How does a small helical protein hold on to a surface that is partly oily and partly polar? The target is a bacterial RNA-binding protein, or possibly one domain of it, and the site combines helices bearing hydrophobic and charged side chains with a stretch of strand. A binder must cover nonpolar surface while compensating any polar group it takes away from water.

Target sequence: MNFIPAGKTLHDLTFSLAGSKYKELVILAFGWKMLLGELLAERTSLRKLEKNILFVSVKNNIWMQELVLRKSEIIKDVKRKYNIQLKNIIFSLDWANNEK

The starting design, a 68-residue minibinder: QTLRETFIEFLKELAEKLKSPKSRRKFLRIVRRYFRKFKKQPGNNDSALVEVMEELLKEFKKIKKAEQ

Every structure here is computed, and every effect reflects how a predictive model rates the interface, not a measurement. Each variant is made from the current lead, initially the starting design, and compared with it. Residues belong to the binder unless marked as the target's.

## Variant 1: T2S

What does T2S do in the binder's opening loop?

Result: The prediction hardly moves. T2 grazes target L46 and R47, and serine grazes only the latter, so threonine's methyl group seems to contribute little.

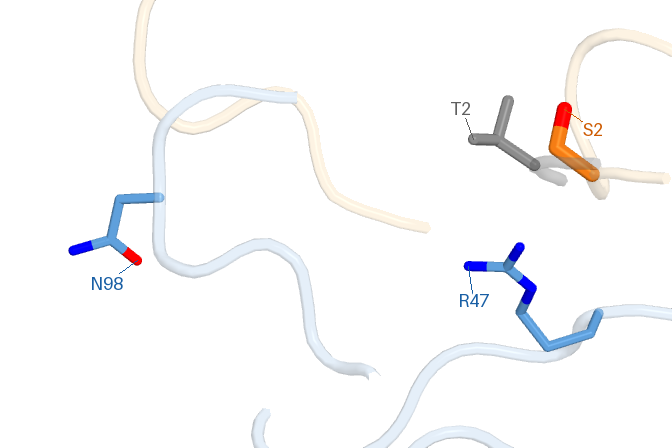
T2S near target R47 and N98, with the old side chain gray, the new one orange and target residues blue. Throughout, dashed lines are the polar contacts of just the one model drawn; some don't hold up in repeat predictions, and the text doesn't count them.

## Variant 2: F7N

What happens when F7N trades a ring in helix 1 for a small amide?

Result: The variant comes out level. F7 rests against target V26 and A29, whereas asparagine only brushes V26. New packing elsewhere, including F10 against target L10 and K23, may compensate.

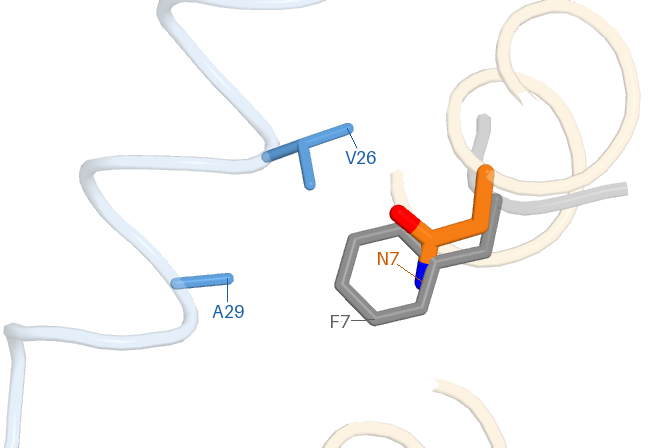
F7N beside target V26 and A29.

## Variant 3: N44P, S47D, K61L

How does the loop change N44P fare alongside S47D and K61L in helix 3?

Result: There is no clear predicted difference. P44 meets target S45 and W95, and D47 forms a salt bridge with target K33. L61 exchanges lysine's bridge to target D12 for packing against target L10, L13 and T14. The binder also shifts, losing contacts with target L13, L17 and S20 at other positions, so gains and losses may cancel.

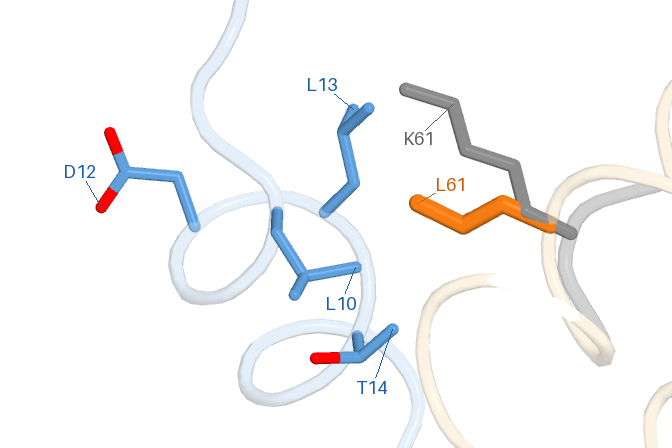
K61L among target L10, D12, L13 and T14.

## Variant 4: K61A

What if K61A alone shortens that lysine to a methyl group?

Result: The model rates the two designs about equally. The salt bridge with target D12 disappears and alanine finds no lasting partner, suggesting that this design can spare the bridge.

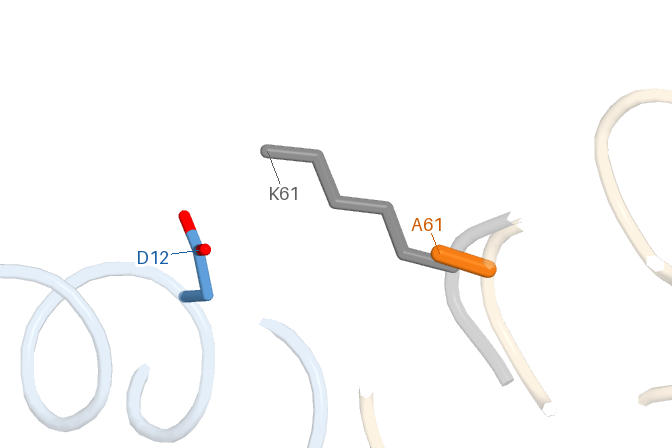
K61A opposite target D12.

## Variant 5: L3D

What follows when L3D puts an acid at the start of helix 1?

Result: A large predicted loss. L3 nestles against target L25, A29 and L46, and its backbone hydrogen-bonds to that of target L46. With aspartate, the model cannot place the binder reliably. The likely reason is the cost of stripping water from a charge among nonpolar neighbours.

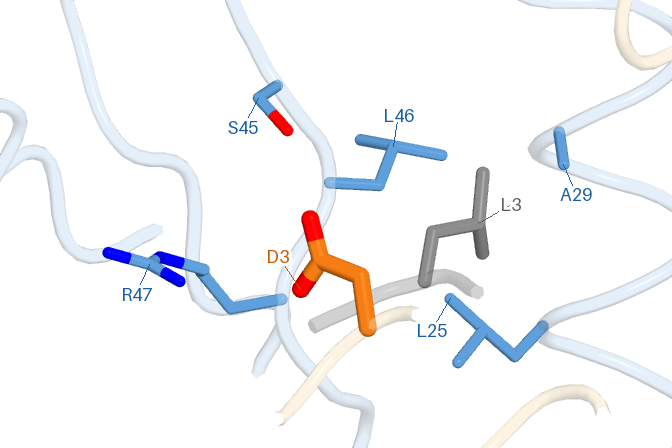
L3D, overlaid on the earlier design's pose, with target L25, A29, S45, L46 and R47.

## Variant 6: Q1K

Does Q1K, adding a positive side chain at the binder's tip, make a difference?

Result: Essentially none in the prediction. Glutamine's faint contact with target R47 gives way to a backbone hydrogen bond, which may be worth little at a mobile chain end.

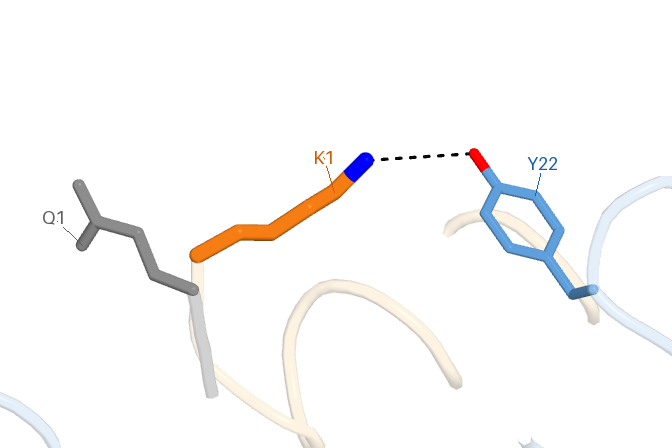
Q1K shown with target Y22.

## Variant 7: E13V, D46L, S47T

Where do E13V in helix 1 and D46L and S47T in helix 3 take the design?

Result: Far behind in the prediction, with no dependable placement on the target. In the current lead, E13 hydrogen-bonds to target S20 and lies against target Y22, D46 bonds to target S45 and the backbone of target L46, and S47 skims target K33. Valine and leucine side chains cannot make those bonds, a plausible cause, though no single change can be blamed.

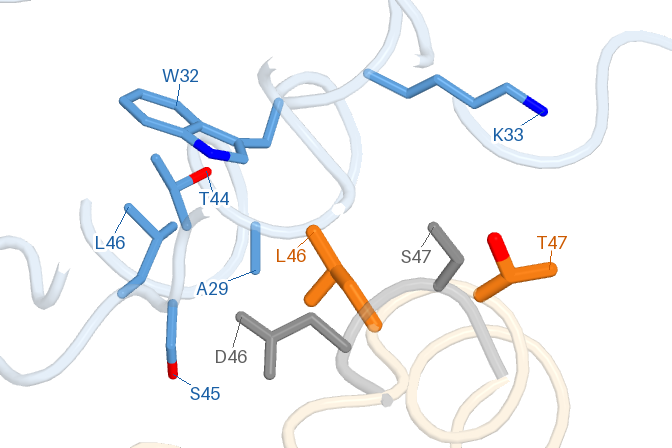
D46L and S47T near target K33, S45 and L46.

## Variant 8: N44P, E54K, L57F

What if N44P is combined with E54K and L57F in helix 3?

Result: A predicted gain, and this variant becomes the current lead. Where N44 has no stable partner, proline sits against target S45 and W95. K54 keeps the contact with target F30 and adds target T9, while F57 keeps target L13 and adds F30. K17 also bonds to the backbone of target S16. Broader coverage probably helps, but the credit cannot be divided among the three changes.

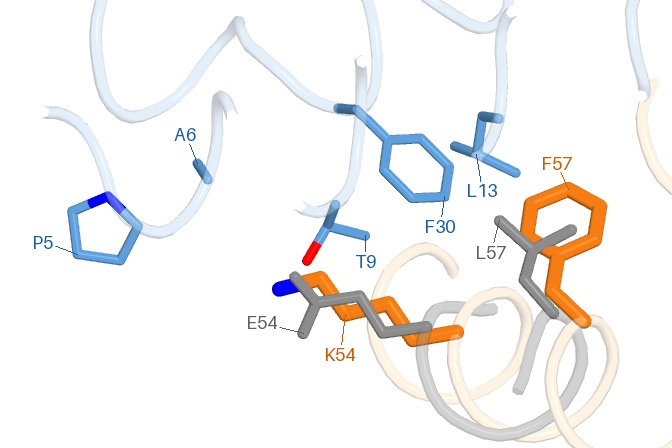
E54K and L57F facing target T9, L13 and F30.

## Variant 9: K61L

How does K61L do by itself on this new background?

Result: It finishes about even in the prediction and is not kept. Leucine gives up the bridge to target D12 and leans on target L13, as F60 now does too. The added packing may offset the lost charge pair.

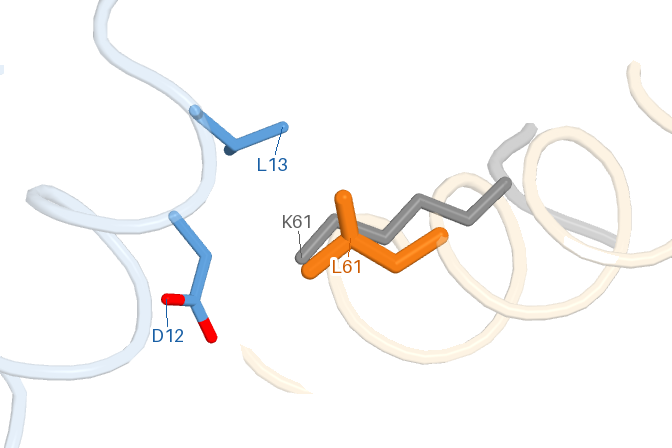
K61L beside target D12 and L13.

## Variant 10: F10I

What comes of F10I, which replaces a ring in helix 1 with a smaller, branched side chain?

Result: The variant is more likely to bind, by the model, and becomes the current lead. F10 contacts target L17, S20 and Y22, whereas isoleucine contacts L17, Y22 and V26. E9 gains a hydrogen bond to target Y22 and L14 reaches target L17, although F7 leaves target V26 and F57 leaves target F30. The smaller hydrophobe may let helix 1 settle more comfortably.

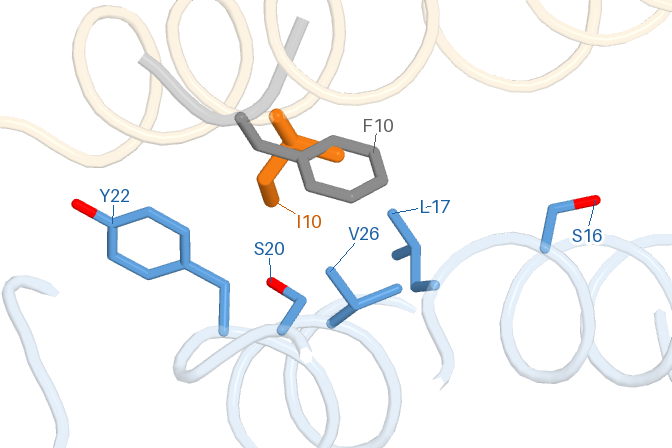
F10I among target S16, L17, S20, Y22 and V26.

## Variant 11: I10E, L14R, D46Q

What is the effect of I10E and L14R in helix 1, together with D46Q?

Result: The variant comes out far behind in the prediction. I10 and L14 both cover target L17; their replacements instead hydrogen-bond to target S20 and the backbone of target S16, respectively. Q46 keeps aspartate's hydrogen-bond partners, but L3 and P44 lose packing on the target strand. The new polar bonds apparently fail to repay the lost packing, though each change's share is unknown.

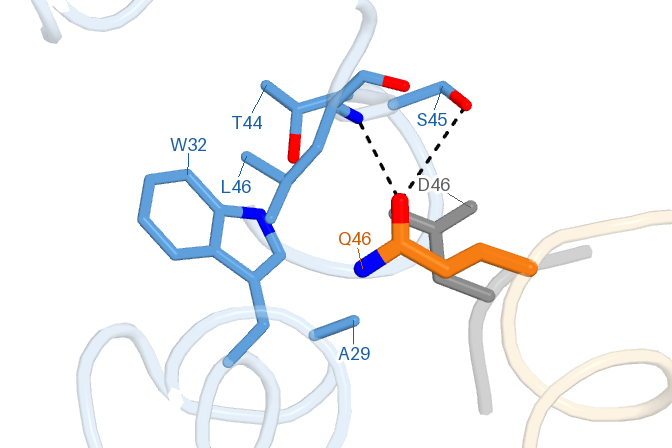
D46Q near target T44, S45 and L46.

## Variant 12: M53G

What happens when M53G removes a side chain from the middle of helix 3?

Result: A predicted loss. Methionine presses against target F30, while glycine makes no persistent contact. F7 now reaches that ring, seemingly without making up the difference. Glycine's flexibility may also weaken the helix.

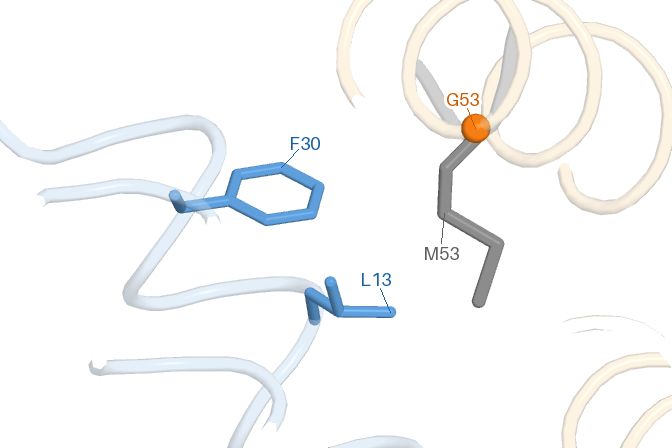
M53G with target L13 and F30.

## Variant 13: T2S, S23L, S47D

How do T2S and S47D fare when joined by S23L in helix 2?

Result: The prediction holds steady, and the current lead stays. S2 settles against target N98, position 23 remains off the interface, and D47 turns a glancing contact with target K33 into a salt bridge. As in variant 3, that bridge comes with no net benefit, perhaps because water competes for both charges.

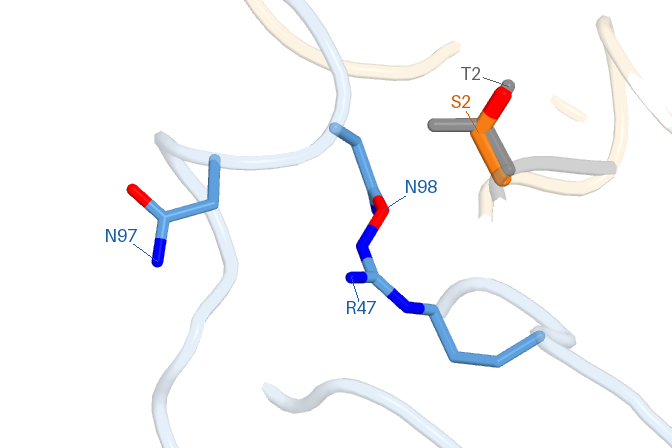
T2S beside target R47, N97 and N98.

## Variant 14: K61L

What does K61L do now that position 10 is isoleucine?

Result: This time the variant is less likely to bind, by the model. The bridge to target D12 goes, and leucine merely grazes target S16. I10 and L14 also lose target L17, and L3 loses target L46. Since earlier designs tolerate losing the bridge, the cost may lie in this wider loosening.

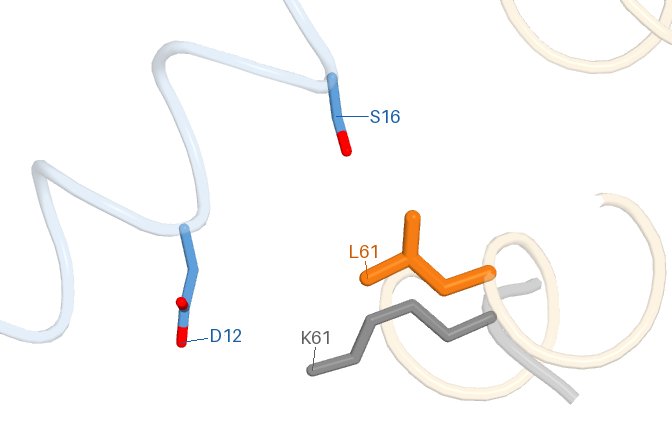
K61L with target D12 and S16.

## Variant 15: K17V, D46Q, F57M

Where does K17V in helix 1, combined with D46Q and F57M, leave the design?

Result: With a large predicted loss. Valine scarcely reaches target S16, which K17 lies against. Q46 keeps the bond to the backbone of target L46 but loses target S45. M57 retains phenylalanine's contacts with target D12 and L13, trading S16 for T9, and K61 ends up near the like charge of target K8. Several penalties may be adding up.

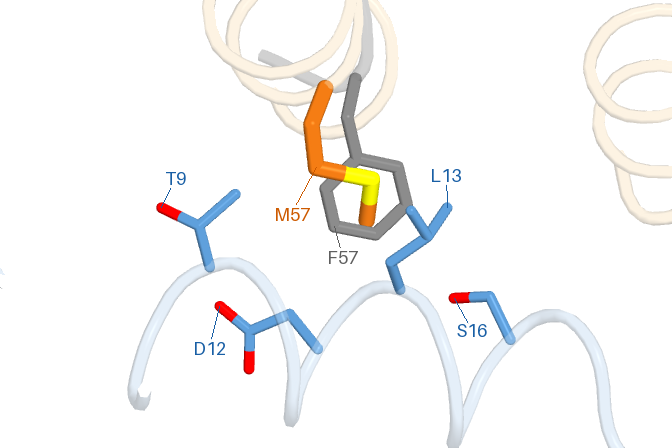
F57M among target T9, D12, L13 and S16.

## Variant 16: D46Q

What does D46Q, at the start of helix 3, do alone?

Result: It falls behind in the prediction. Glutamine still bonds to the backbone of target L46 and packs there, but drops aspartate's bond to target S45. P44 and L3 lose their strand packing too. The short carboxylate seems to fit better than a longer amide, since that packing also disappears in variant 11, where both bonds survive.

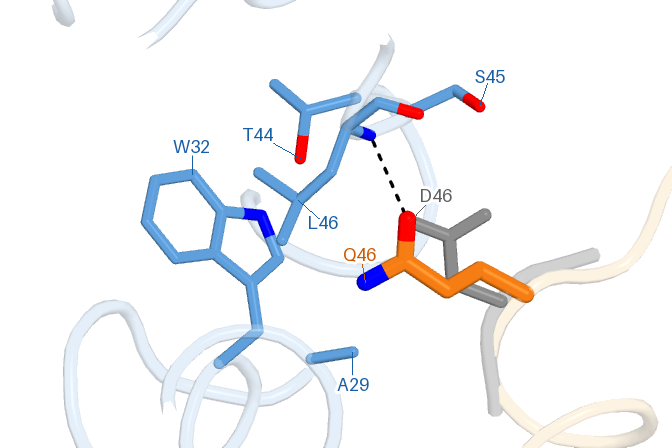
D46Q alongside target A29, W32, T44, S45 and L46.

## Variant 17: K22R

Does K22R, exchanging one positive side chain for another in helix 2, matter?

Result: The model sees little difference. Neither side chain holds a contact with the target and the charge is preserved, which probably explains the tie.

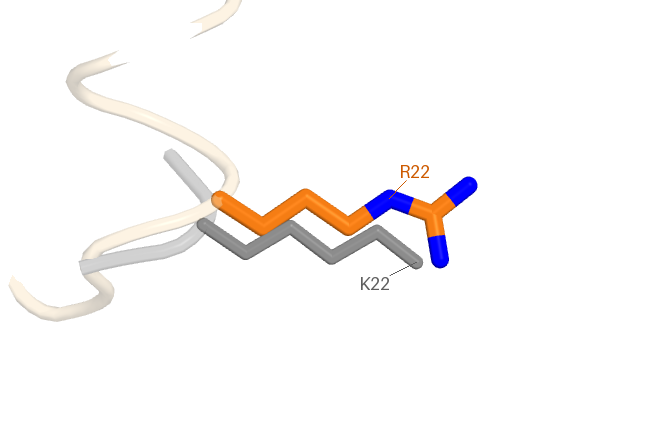
K22R, with no target residue near enough to be drawn.

## Variant 18: L3S, E9V, D46R

What follows from L3S and E9V in helix 1, made along with D46R?

Result: Binding is far less likely, by the model, and the binder's position becomes uncertain. The changes remove the leucine that covers target L25 and L46, the glutamate that bonds to target Y22, and the aspartate that grips the strand. The losses with L3D and D46Q cast suspicion on positions 3 and 46, but none of these three changes is tested alone.

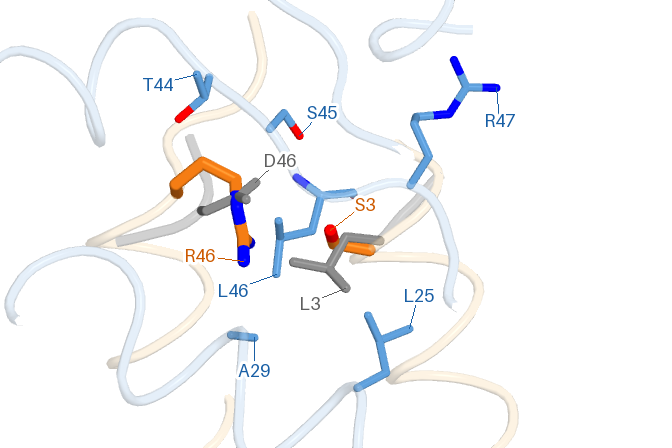
D46R and L3S, overlaid on the earlier design's pose, near target L25, A29, S45 and L46.

## Variant 19: T2S

How does T2S alone behave in the current lead?

Result: It is neutral in the prediction and is not kept. Threonine lightly touches target R47 and N98, and serine target R47 and K100, which suggests a peripheral position.

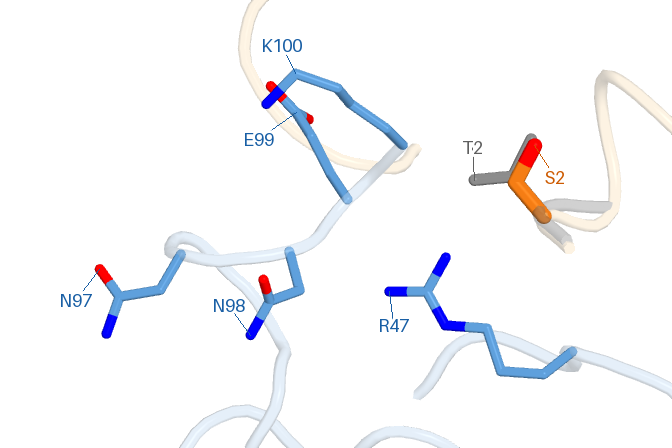
T2S near target R47, N98 and K100.

## What this target wants

The best design is variant 10, which carries F10I, N44P, E54K and L57F. It comes out far ahead of the starting design in the prediction, with a confidently modelled interface.

Its sequence: QTLRETFIEILKELAEKLKSPKSRRKFLRIVRRYFRKFKKQPGPNDSALVEVMKELFKEFKKIKKAEQ

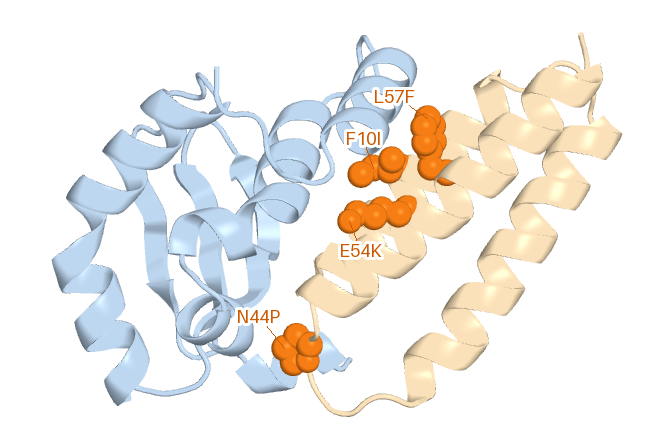
The whole final complex, with the target pale blue, the binder pale orange and the side chains changed by F10I, N44P, E54K and L57F as orange spheres.

The predictions favor hydrophobic packing from two binder helices. On helix 1, that means leucine at position 3 against target L25 and L46, and isoleucine in preference to phenylalanine at 10 against target L17, Y22 and V26, with L14 alongside. On helix 3, V50 and M53 cover target F30. P44, K54 and F57 are favored as a group, placing proline by target W95, a long side chain by target T9 and F30, and a ring by target L13.

Around that packing, the predictions favor well-fitted polar groups, most clearly aspartate at 46, bonding to target S45 and the backbone of target L46. E9 and E13 bond to target Y22 and S20, though neither is tested alone. Lysine at 61, paired with target D12, is preferred to leucine in the best design but dispensable in earlier ones.

The model's clearest warnings are against an acid at position 3, glycine at 53 and replacement of D46, with charges at 10 and 14 also suspect. It offers little reward for conservative changes at the chain's start or in helix 2, and an added salt bridge or hydrogen bond is no guarantee of a predicted gain.